The site on this DUF507 family protein from Hippea poses a mixed chemical problem. Its helices and loops present aliphatic side chains close to a run of carboxylates, so a binder must cover nonpolar surface while giving nearby charges suitable partners. The binder here is a 118-residue nanobody, numbered sequentially along its chain. All structures are models, and the effects on binding are computed estimates that have not been tested experimentally.

Target sequence (possibly one domain of the protein): MALNKREIELLADKIAVNLLKDGNIRLLKDISLLKGIAKDVLEEDADKEKEIDAKTKELLRKFSSEIEKEGADSSKLFIMTKKKVAKKEGFLL

Starting nanobody: QVQLQESGGGLVQPGGSLRLSCIASGRTLSIRAVGWFRQVPGKERTFVSGILWRSGRTYYVNSVKGRFTISRDRAKNTVYLQMNSLKPEDTAVYYCAADTRDRYGFYWGQGTQVTVSS

Computed backbone of the complex, before any changes:
Amino acid sequence: MALNKREIELLADKIAVNLLKDGNIRLLKDISLLKGIAKDVLEEDADKEKEIDAKTKELLRKFSSEIEKEGADSSKLFIMTKKKVAKKEGFLL
Amino acid sequence: QVQLQESGGGLVQPGGSLRLSCIASGRTLSIRAVGWFRQVPGKERTFVSGILWRSGRTYYVNSVKGRFTISRDRAKNTVYLQMNSLKPEDTAVYYCAADTRDRYGFYWGQGTQVTVSS
Repeated sequence: MALNKREIELLADKIAVNLLKDGNIRLLKDISLLKGIAKDVLEEDADKEKEIDAKTKELLRKFSSEIEKEGADSSKLFIMTKKKVAKKEGFLL
Repeated sequence: QVQLQESGGGLVQPGGSLRLSCIASGRTLSIRAVGWFRQVPGKERTFVSGILWRSGRTYYVNSVKGRFTISRDRAKNTVYLQMNSLKPEDTAVYYCAADTRDRYGFYWGQGTQVTVSS
């Protein structure tokens, strides 16, 4: 499930704080820049995941009669199909 | 589980140019962004420039805008920092760092020395 905007903001704050505490970085002046970059990274990642979700749903609609005939659990099938779509597109879930 | 290797540092005169490379290996599909940081002995490591892996969007601190250019080649898992119009204040060890989906914090290279002196 892709992160929403509120979740992205909270994670970006946590990343910025952790970089100050645990990394080899001792930033004094540019924390707002790094927080903004972290937010952009997480947003780009979430947007790609939403694209993958949409492609996964389209594939499953395309084969819906075969899926219903075999009685597959739609939640598990979605997860498995999403992993294959992501792998084809070079996106690590 | 991402390894980074910098190269391209050296000694140059003021006004000169260098091109740094950072080659990533291992779980490179997890990379979300790569950045360059620099450190002068006895001082804190500071951000220089960064690039988002998928879109190629770039970021620079004000002191290097117009002089440094970050780029990446996704097929080669390589990030470059073209450094032009170098000044003595650019003297530092330059590190590349990778942000990845599988870990909070950065993977770091070992650094490459850049020395700008007349």

In the starting model, the nanobody's framework residues F37, F47 and W108 rest on hydrophobic target side chains, among them I25, L33, L34 and I37. CDR2 faces the target's D40 and E44, and all three CDRs converge around its D45. Each design is built on the current lead, initially this starting nanobody, and compared with it.

The A33T and R57H variant shows reduced predicted binding and is set aside. In the lead, A33 of CDR1 only grazes target V41, while R57 of CDR2 forms a salt bridge with target D40. Histidine is shorter and mostly neutral, so it may not sustain that pairing, but the variant has no reliable modeled pose to confirm this.

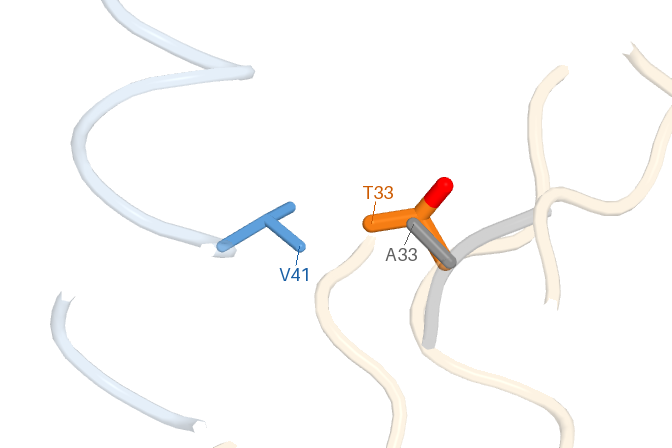
A33T beside target V41, with the old side chain gray, the new one orange and target residues blue. Only one of the repeated predictions is pictured each time, with dashes for its possible hydrogen bonds; the text goes by what most predictions agree on, which may be fewer bonds.

With R27G and S30I, the binder is predicted to perform like the current lead, which stays. Both CDR1 residues start in marginal contact with target L92. G27 gives up that contact and I30 packs against L92, while R54 loses its packing on target E44. These exchanges appear to have little net effect.

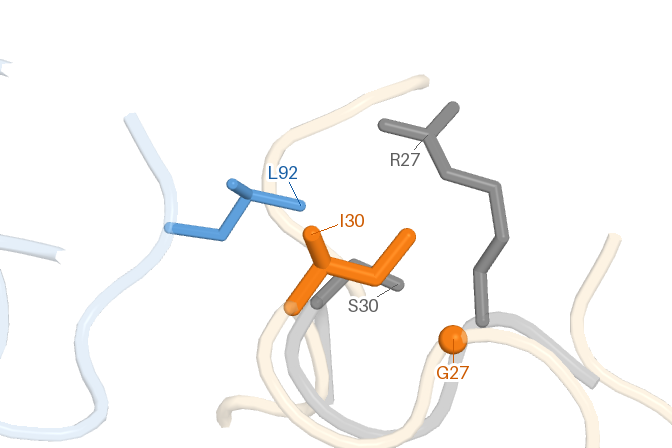
S30I and R27G near target L92.

S55K and R101K together seem not to matter for predicted binding, and the lead is unchanged. In CDR2, K55 keeps the backbone hydrogen bond to target E44, replaces the serine's other hydrogen bond with packing, and forms a salt bridge with target D47. In CDR3, K101 preserves the arginine's salt bridge with target D45 and hydrogen bond to the L92 backbone, but packs on L92 instead of D45 and F91. The added ion pair brings no evident net gain.

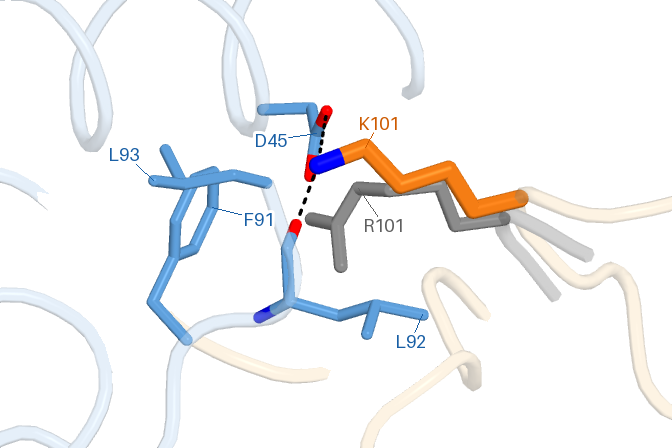
R101K with target D45, F91, L92 and L93.

For R101K with G105T, predicted affinity is improved, and this design becomes the current lead. K101 again engages target D45 and L92. T105 lightly touches target D22, where glycine had no stable contact, and the binder's F37 and Y104 gain packing on target L19 and K14, respectively. Because R101K also appeared in a neutral design, G105T may contribute, perhaps by repositioning CDR3, although neither substitution is tested alone.

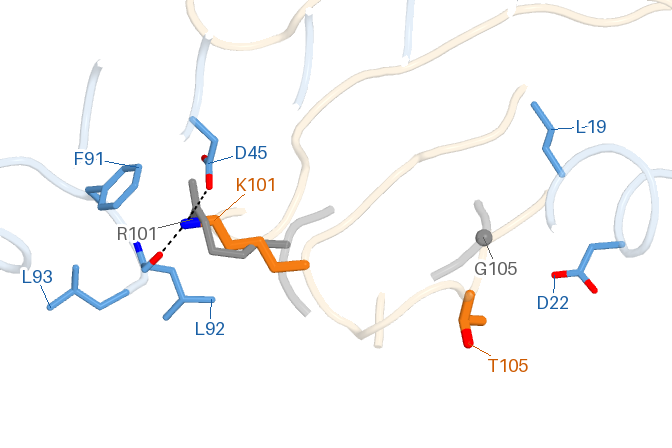
R101K and G105T with target L19, D22, D45, F91 and L92.

The A33P, R54W and K101H variant binds less well in the prediction and is not kept. P33 loses the faint contact with target V41. In CDR2, W54 retains the arginine's packing on target E44, K48 and F91 but cannot form its salt bridge with D45. H101 still lies against target L92, without the lysine's salt bridge or hydrogen bond. Withdrawing positive charge from around D45 is a plausible cause.

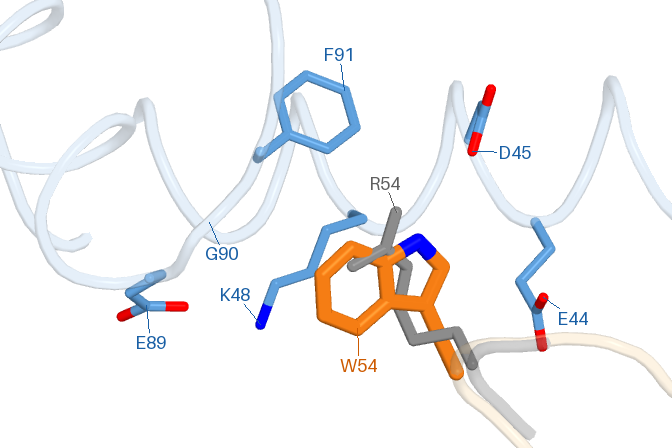
R54W with target E44, D45, K48 and F91.

Carrying R32T and R54T, the binder is predicted to fall far below the current lead, which is retained. R32 of CDR1 had packed on target V41, and R54 had reached E44, D45, K48 and F91. Short threonines probably cannot span the same distances, though the model finds no dependable placement for this variant.

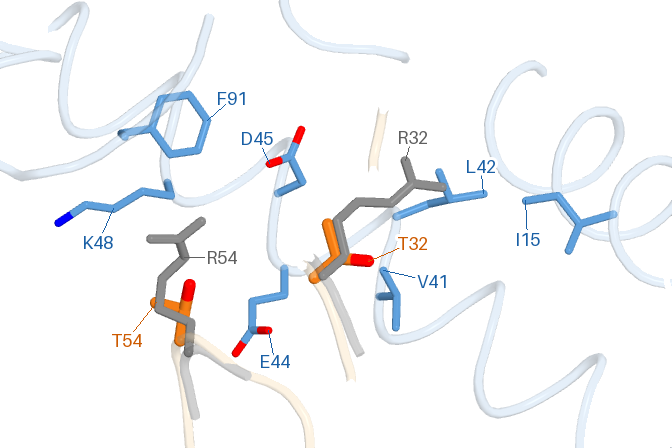
R54T and R32T with target V41, E44, D45, K48 and F91.

R27S and Y104M appear to leave predicted binding as it is, so neither is carried forward. S27 drops a weak contact with target L92. In CDR3, M104 keeps the tyrosine's packing on target L11, K14 and I15, and the neighboring T105 takes over contact with N18. A flexible hydrophobic chain seems an adequate substitute for the ring here, despite some lost packing on target I15 and L19 elsewhere.

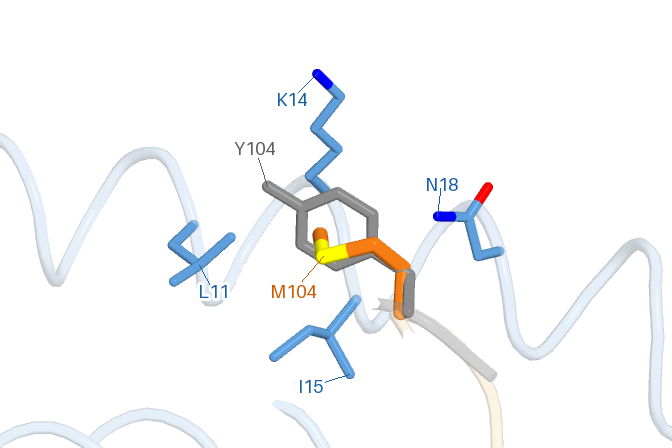
Y104M against target L11, K14, I15 and N18.

With D99L and T100S, computed affinity rises, and both CDR3 substitutions enter the lead. D99 had only brushed target I15 and V41, whereas L99 packs on both. Position 100 has no stable target contact before or after. The binder's R32 also gains a salt bridge with target D45 and a hydrogen bond to the L92 backbone. The likeliest explanation is that leucine suits this nonpolar patch better than a carboxylate, which is costly to shield from water, although T100S may also contribute.

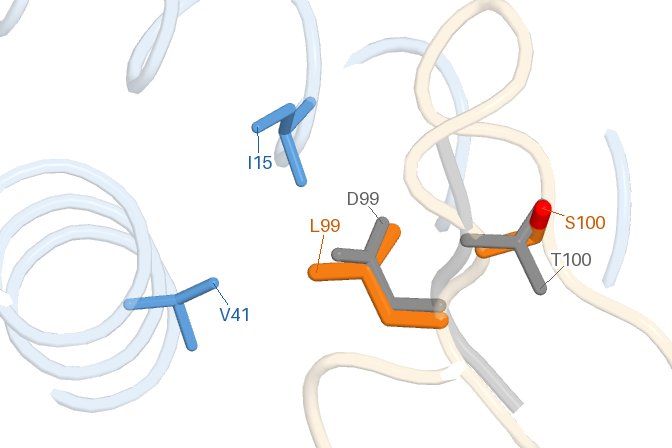
D99L and T100S with target I15 and V41.

The R54N and F106V variant shows essentially unchanged predicted binding and does not replace the lead. By now R54 has no salt bridge with target D45, and it contacts E44 while lying close to the like-charged K48. N54 gives up these contacts, so relief of repulsion may offset the loss. In CDR3, V106 keeps the phenylalanine's packing on target L19 but no longer reaches I15.

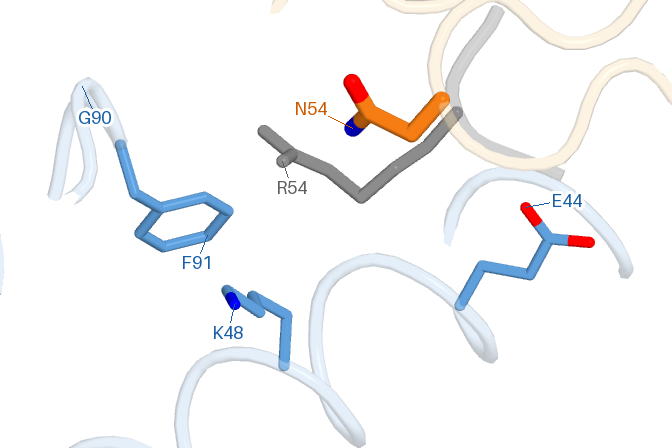
R54N with target E44, K48, G90 and F91.

A binder with L52K and Y59S is predicted to underperform the current lead by a wide margin and is discarded. In CDR2, K52 gains a salt bridge with target D40 but loses the leucine's packing on E44. Y59 had packed on target I37 and D40 and hydrogen-bonded to D40, whereas S59 scarcely reaches I37. The new ion pair apparently cannot make up for the lost contacts.

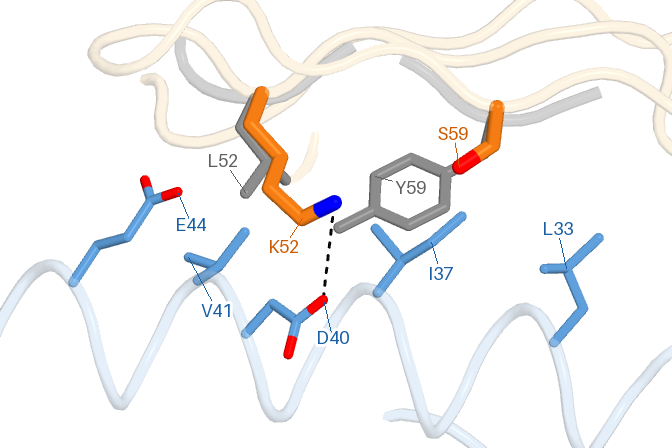
L52K and Y59S with target L33, I37, D40, V41 and E44.

Y59K, L99I and Y104T together seem to hurt predicted binding severely, leaving the lead in place. In the lead, Y59 covers target I37 and D40, L99 covers I15 and V41, and Y104 covers L11, I15 and L42. The variant removes both rings and alters the branching at 99, which could disrupt packing across the site. With no credible pose, the responsibility cannot be divided.

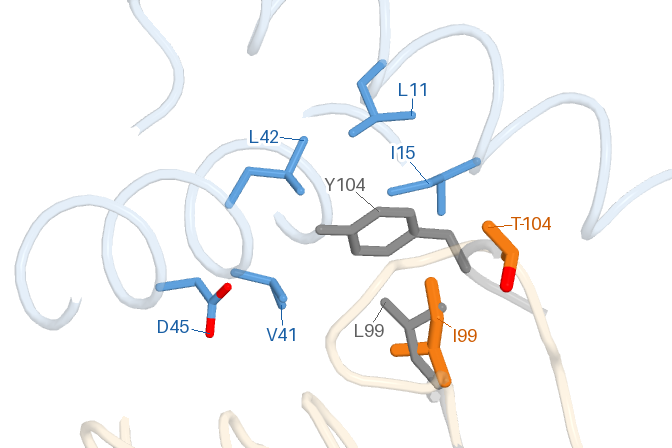
Y104T and L99I, laid onto the earlier design's pose, with target L11, I15, V41 and L42.

For L29S, R32Y and R103G, modeled affinity is improved, and this design is the new lead. In CDR1, Y32 exchanges the arginine's salt bridge with target D45 for a hydrogen bond and loses the bond to the L92 backbone. It keeps the packing on V41 and D45 and extends it to L42. S29 remains peripheral near target L92. In CDR3, G103 lightly contacts target N18, where arginine had no stable contact, and the adjacent Y104 gains a backbone hydrogen bond to N18. Tyrosine plausibly suits the boundary between nonpolar and acidic surface, while glycine may let CDR3 settle closer.

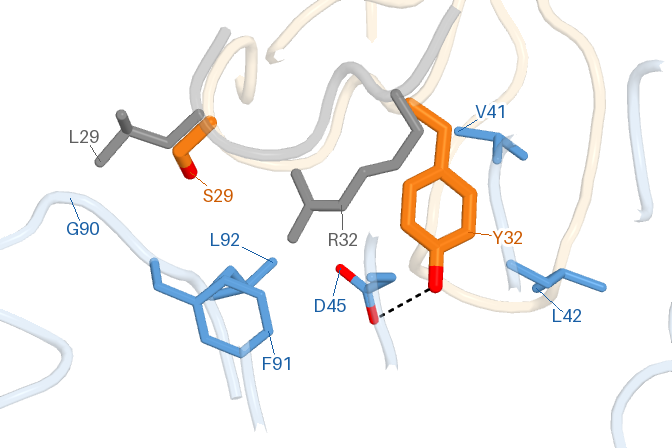
R32Y and L29S with target V41, L42, D45, G90 and L92.

The R57W and K101I variant shows sharply reduced predicted binding and is dropped. Neither hydrophobic replacement can reproduce the salt bridges from R57 to target D40 and from K101 to target D45. Leaving these carboxylates without their partners is a likely cost, although the variant cannot be placed with confidence.

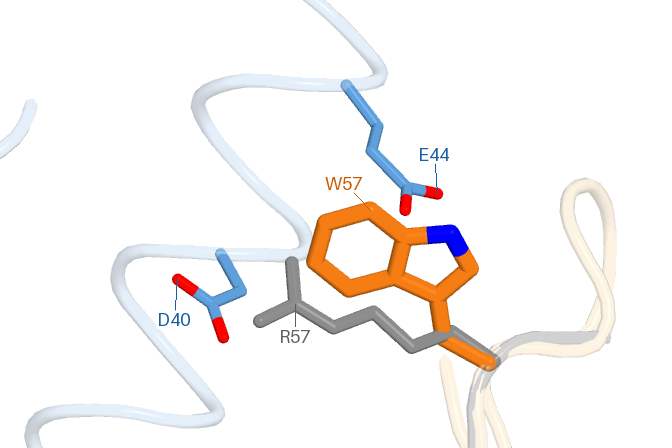
R57W, laid onto the earlier design's pose, with target D40 and E44.

With Y32R, S55K and K101R, the binder is predicted to trail the current lead, which stands. R32 recovers its bonds to target D45 and the L92 backbone but lacks the tyrosine's packing on L42. R101 only packs on L92, losing both polar interactions of the lysine, and K55 trades a hydrogen bond to target E44 for packing. Since R101 did pair with D45 in the starting design, its behavior seems to depend on its surroundings.

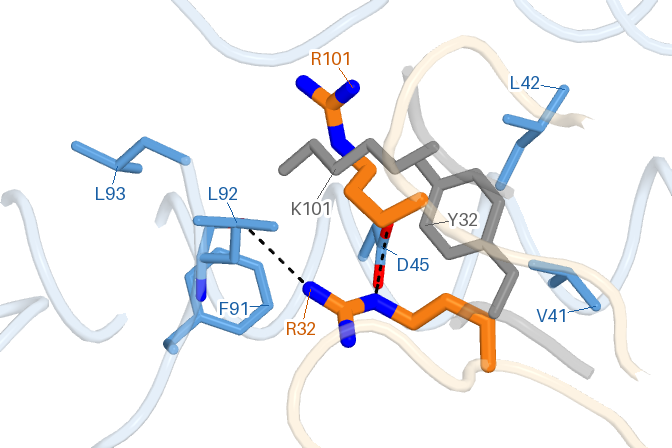
Y32R and K101R with target V41, L42, D45, F91 and L92.

R57K and K101N appear very damaging to predicted binding and are not adopted. K57 retains the charge that paired with target D40, but with less reach and fewer hydrogen-bond donors than arginine. N101 lacks both the length and the charge that lysine brought to target D45. No trustworthy pose emerges, so either substitution could be responsible.

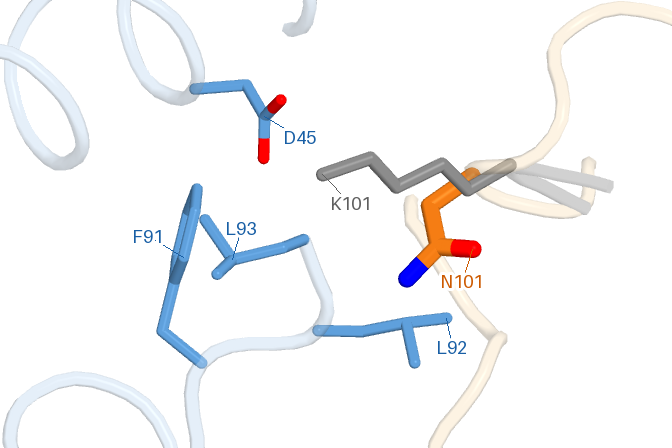
K101N, laid onto the earlier design's pose, with target D45, F91, L92 and L93.

For S55A, Y59S and F106Y, expected affinity is heavily compromised, and the lead holds. Alanine lacks the hydroxyl with which S55 can bond to target E44, and serine lacks the ring that Y59 lays on target I37 and D40. Y106 adds a hydroxyl to a ring that had packed on target I15, N18 and L19. The binding geometry is unresolved, but Y59S is a suspect because it also appeared in an earlier large decline.

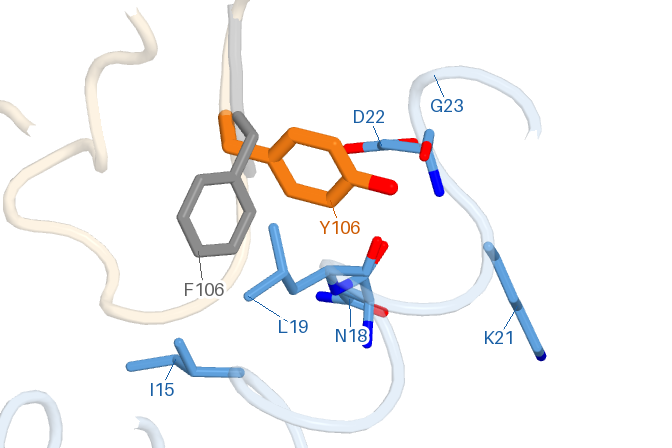
F106Y, laid onto the earlier design's pose, with target I15, N18, L19 and D22.

The Y59D and F106M variant shows much weaker predicted binding and is set aside. D59 would put a carboxylate where tyrosine hydrogen-bonds to target D40, inviting repulsion. M106 replaces the ring on target I15, N18 and L19, though the earlier tolerance of valine there points more toward position 59. This remains an inference, as the model settles on no clear pose.

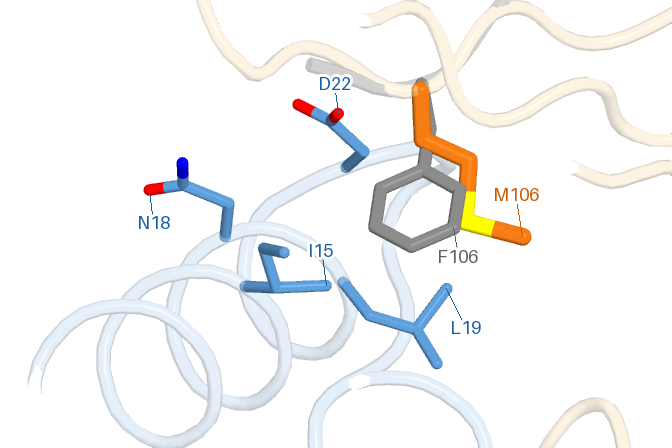
F106M, laid onto the earlier design's pose, with target I15, N18, L19 and D22.

Bearing R54S, R57T and G103S, the binder is predicted to underperform the current lead and is not retained. S54 loses the arginine's packing on target F91, and S103 loses the slight contact with target N18. T57 only skims target E44 and forms no salt bridge with D40. Given that shortening residue 54 was tolerated once before, the missing salt bridge is the more likely cause.

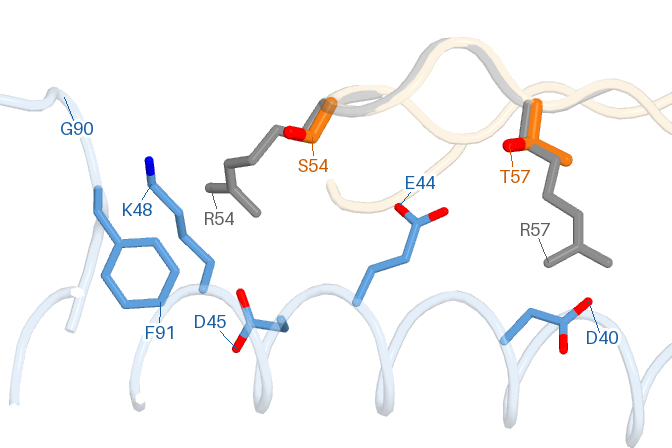
R54S and R57T with target D40, E44, D45, K48 and F91.

Y32T, Y59F and K101N together seem to weaken predicted binding greatly, and the lead is unchanged. T32 removes the ring that covered target V41 and L42 and bonded to D45, and N101 removes the charge paired with D45. F59 keeps a ring for target I37 but has no hydroxyl for D40. Without a reliable pose, the cost of that hydroxyl cannot be separated from the other losses.

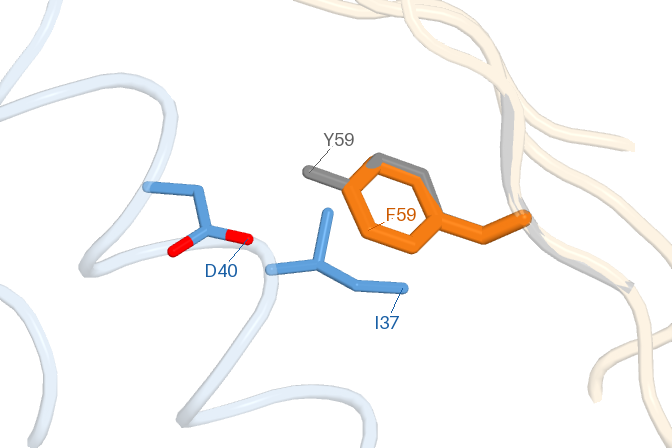
Y59F, laid onto the earlier design's pose, with target I37 and D40.

The best design overall carries L29S, R32Y, D99L, T100S, R101K, R103G and G105T. It is predicted to bind far better than the starting nanobody, with moderate confidence in the modeled interface.

Final nanobody: QVQLQESGGGLVQPGGSLRLSCIASGRTSSIYAVGWFRQVPGKERTFVSGILWRSGRTYYVNSVKGRFTISRDRAKNTVYLQMNSLKPEDTAVYYCAALSKDGYTFYWGQGTQVTVSS

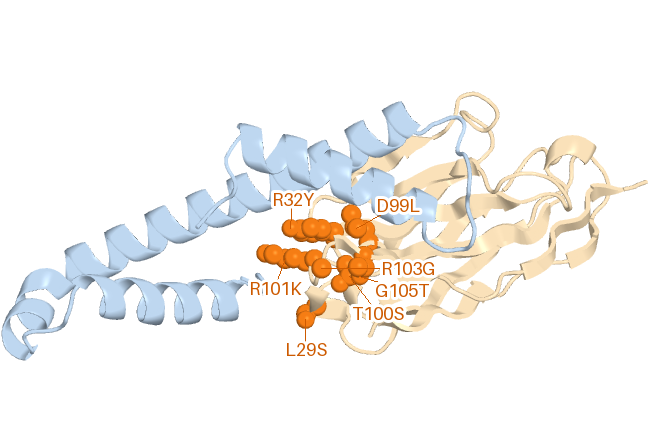
The whole final complex, with the target pale blue, the binder pale orange and side chains that differ from the start as orange spheres.

The predictions favor a binder that covers this target's aliphatic surface while meeting its carboxylates with well-placed donors and positive charges. Because substitutions were always combined, the preferences at individual positions are inferred. Target D40 is best served by the binder's R57 and Y59, and every design that changes either is predicted to bind less well. Target D45 favors a long cation at 101, lysine in the best design, alongside a tyrosine at 32 that also covers V41 and L42.

On the nonpolar surface, the models favor leucine over aspartate at binder position 99, against target I15, and hydrophobic side chains at 104 and 106, where methionine and valine, respectively, appear tolerable. Framework residues F37, R45, F47 and W108, never varied here, extend the cover over target L19, I25, L33, L34 and I37. Binder positions 27 and 30 seem permissive, as does 54 once it no longer pairs with D45. The predictions argue against replacing Y59 or R57, removing the charge at 101, shortening residue 32, or giving up established packing for the sake of another salt bridge.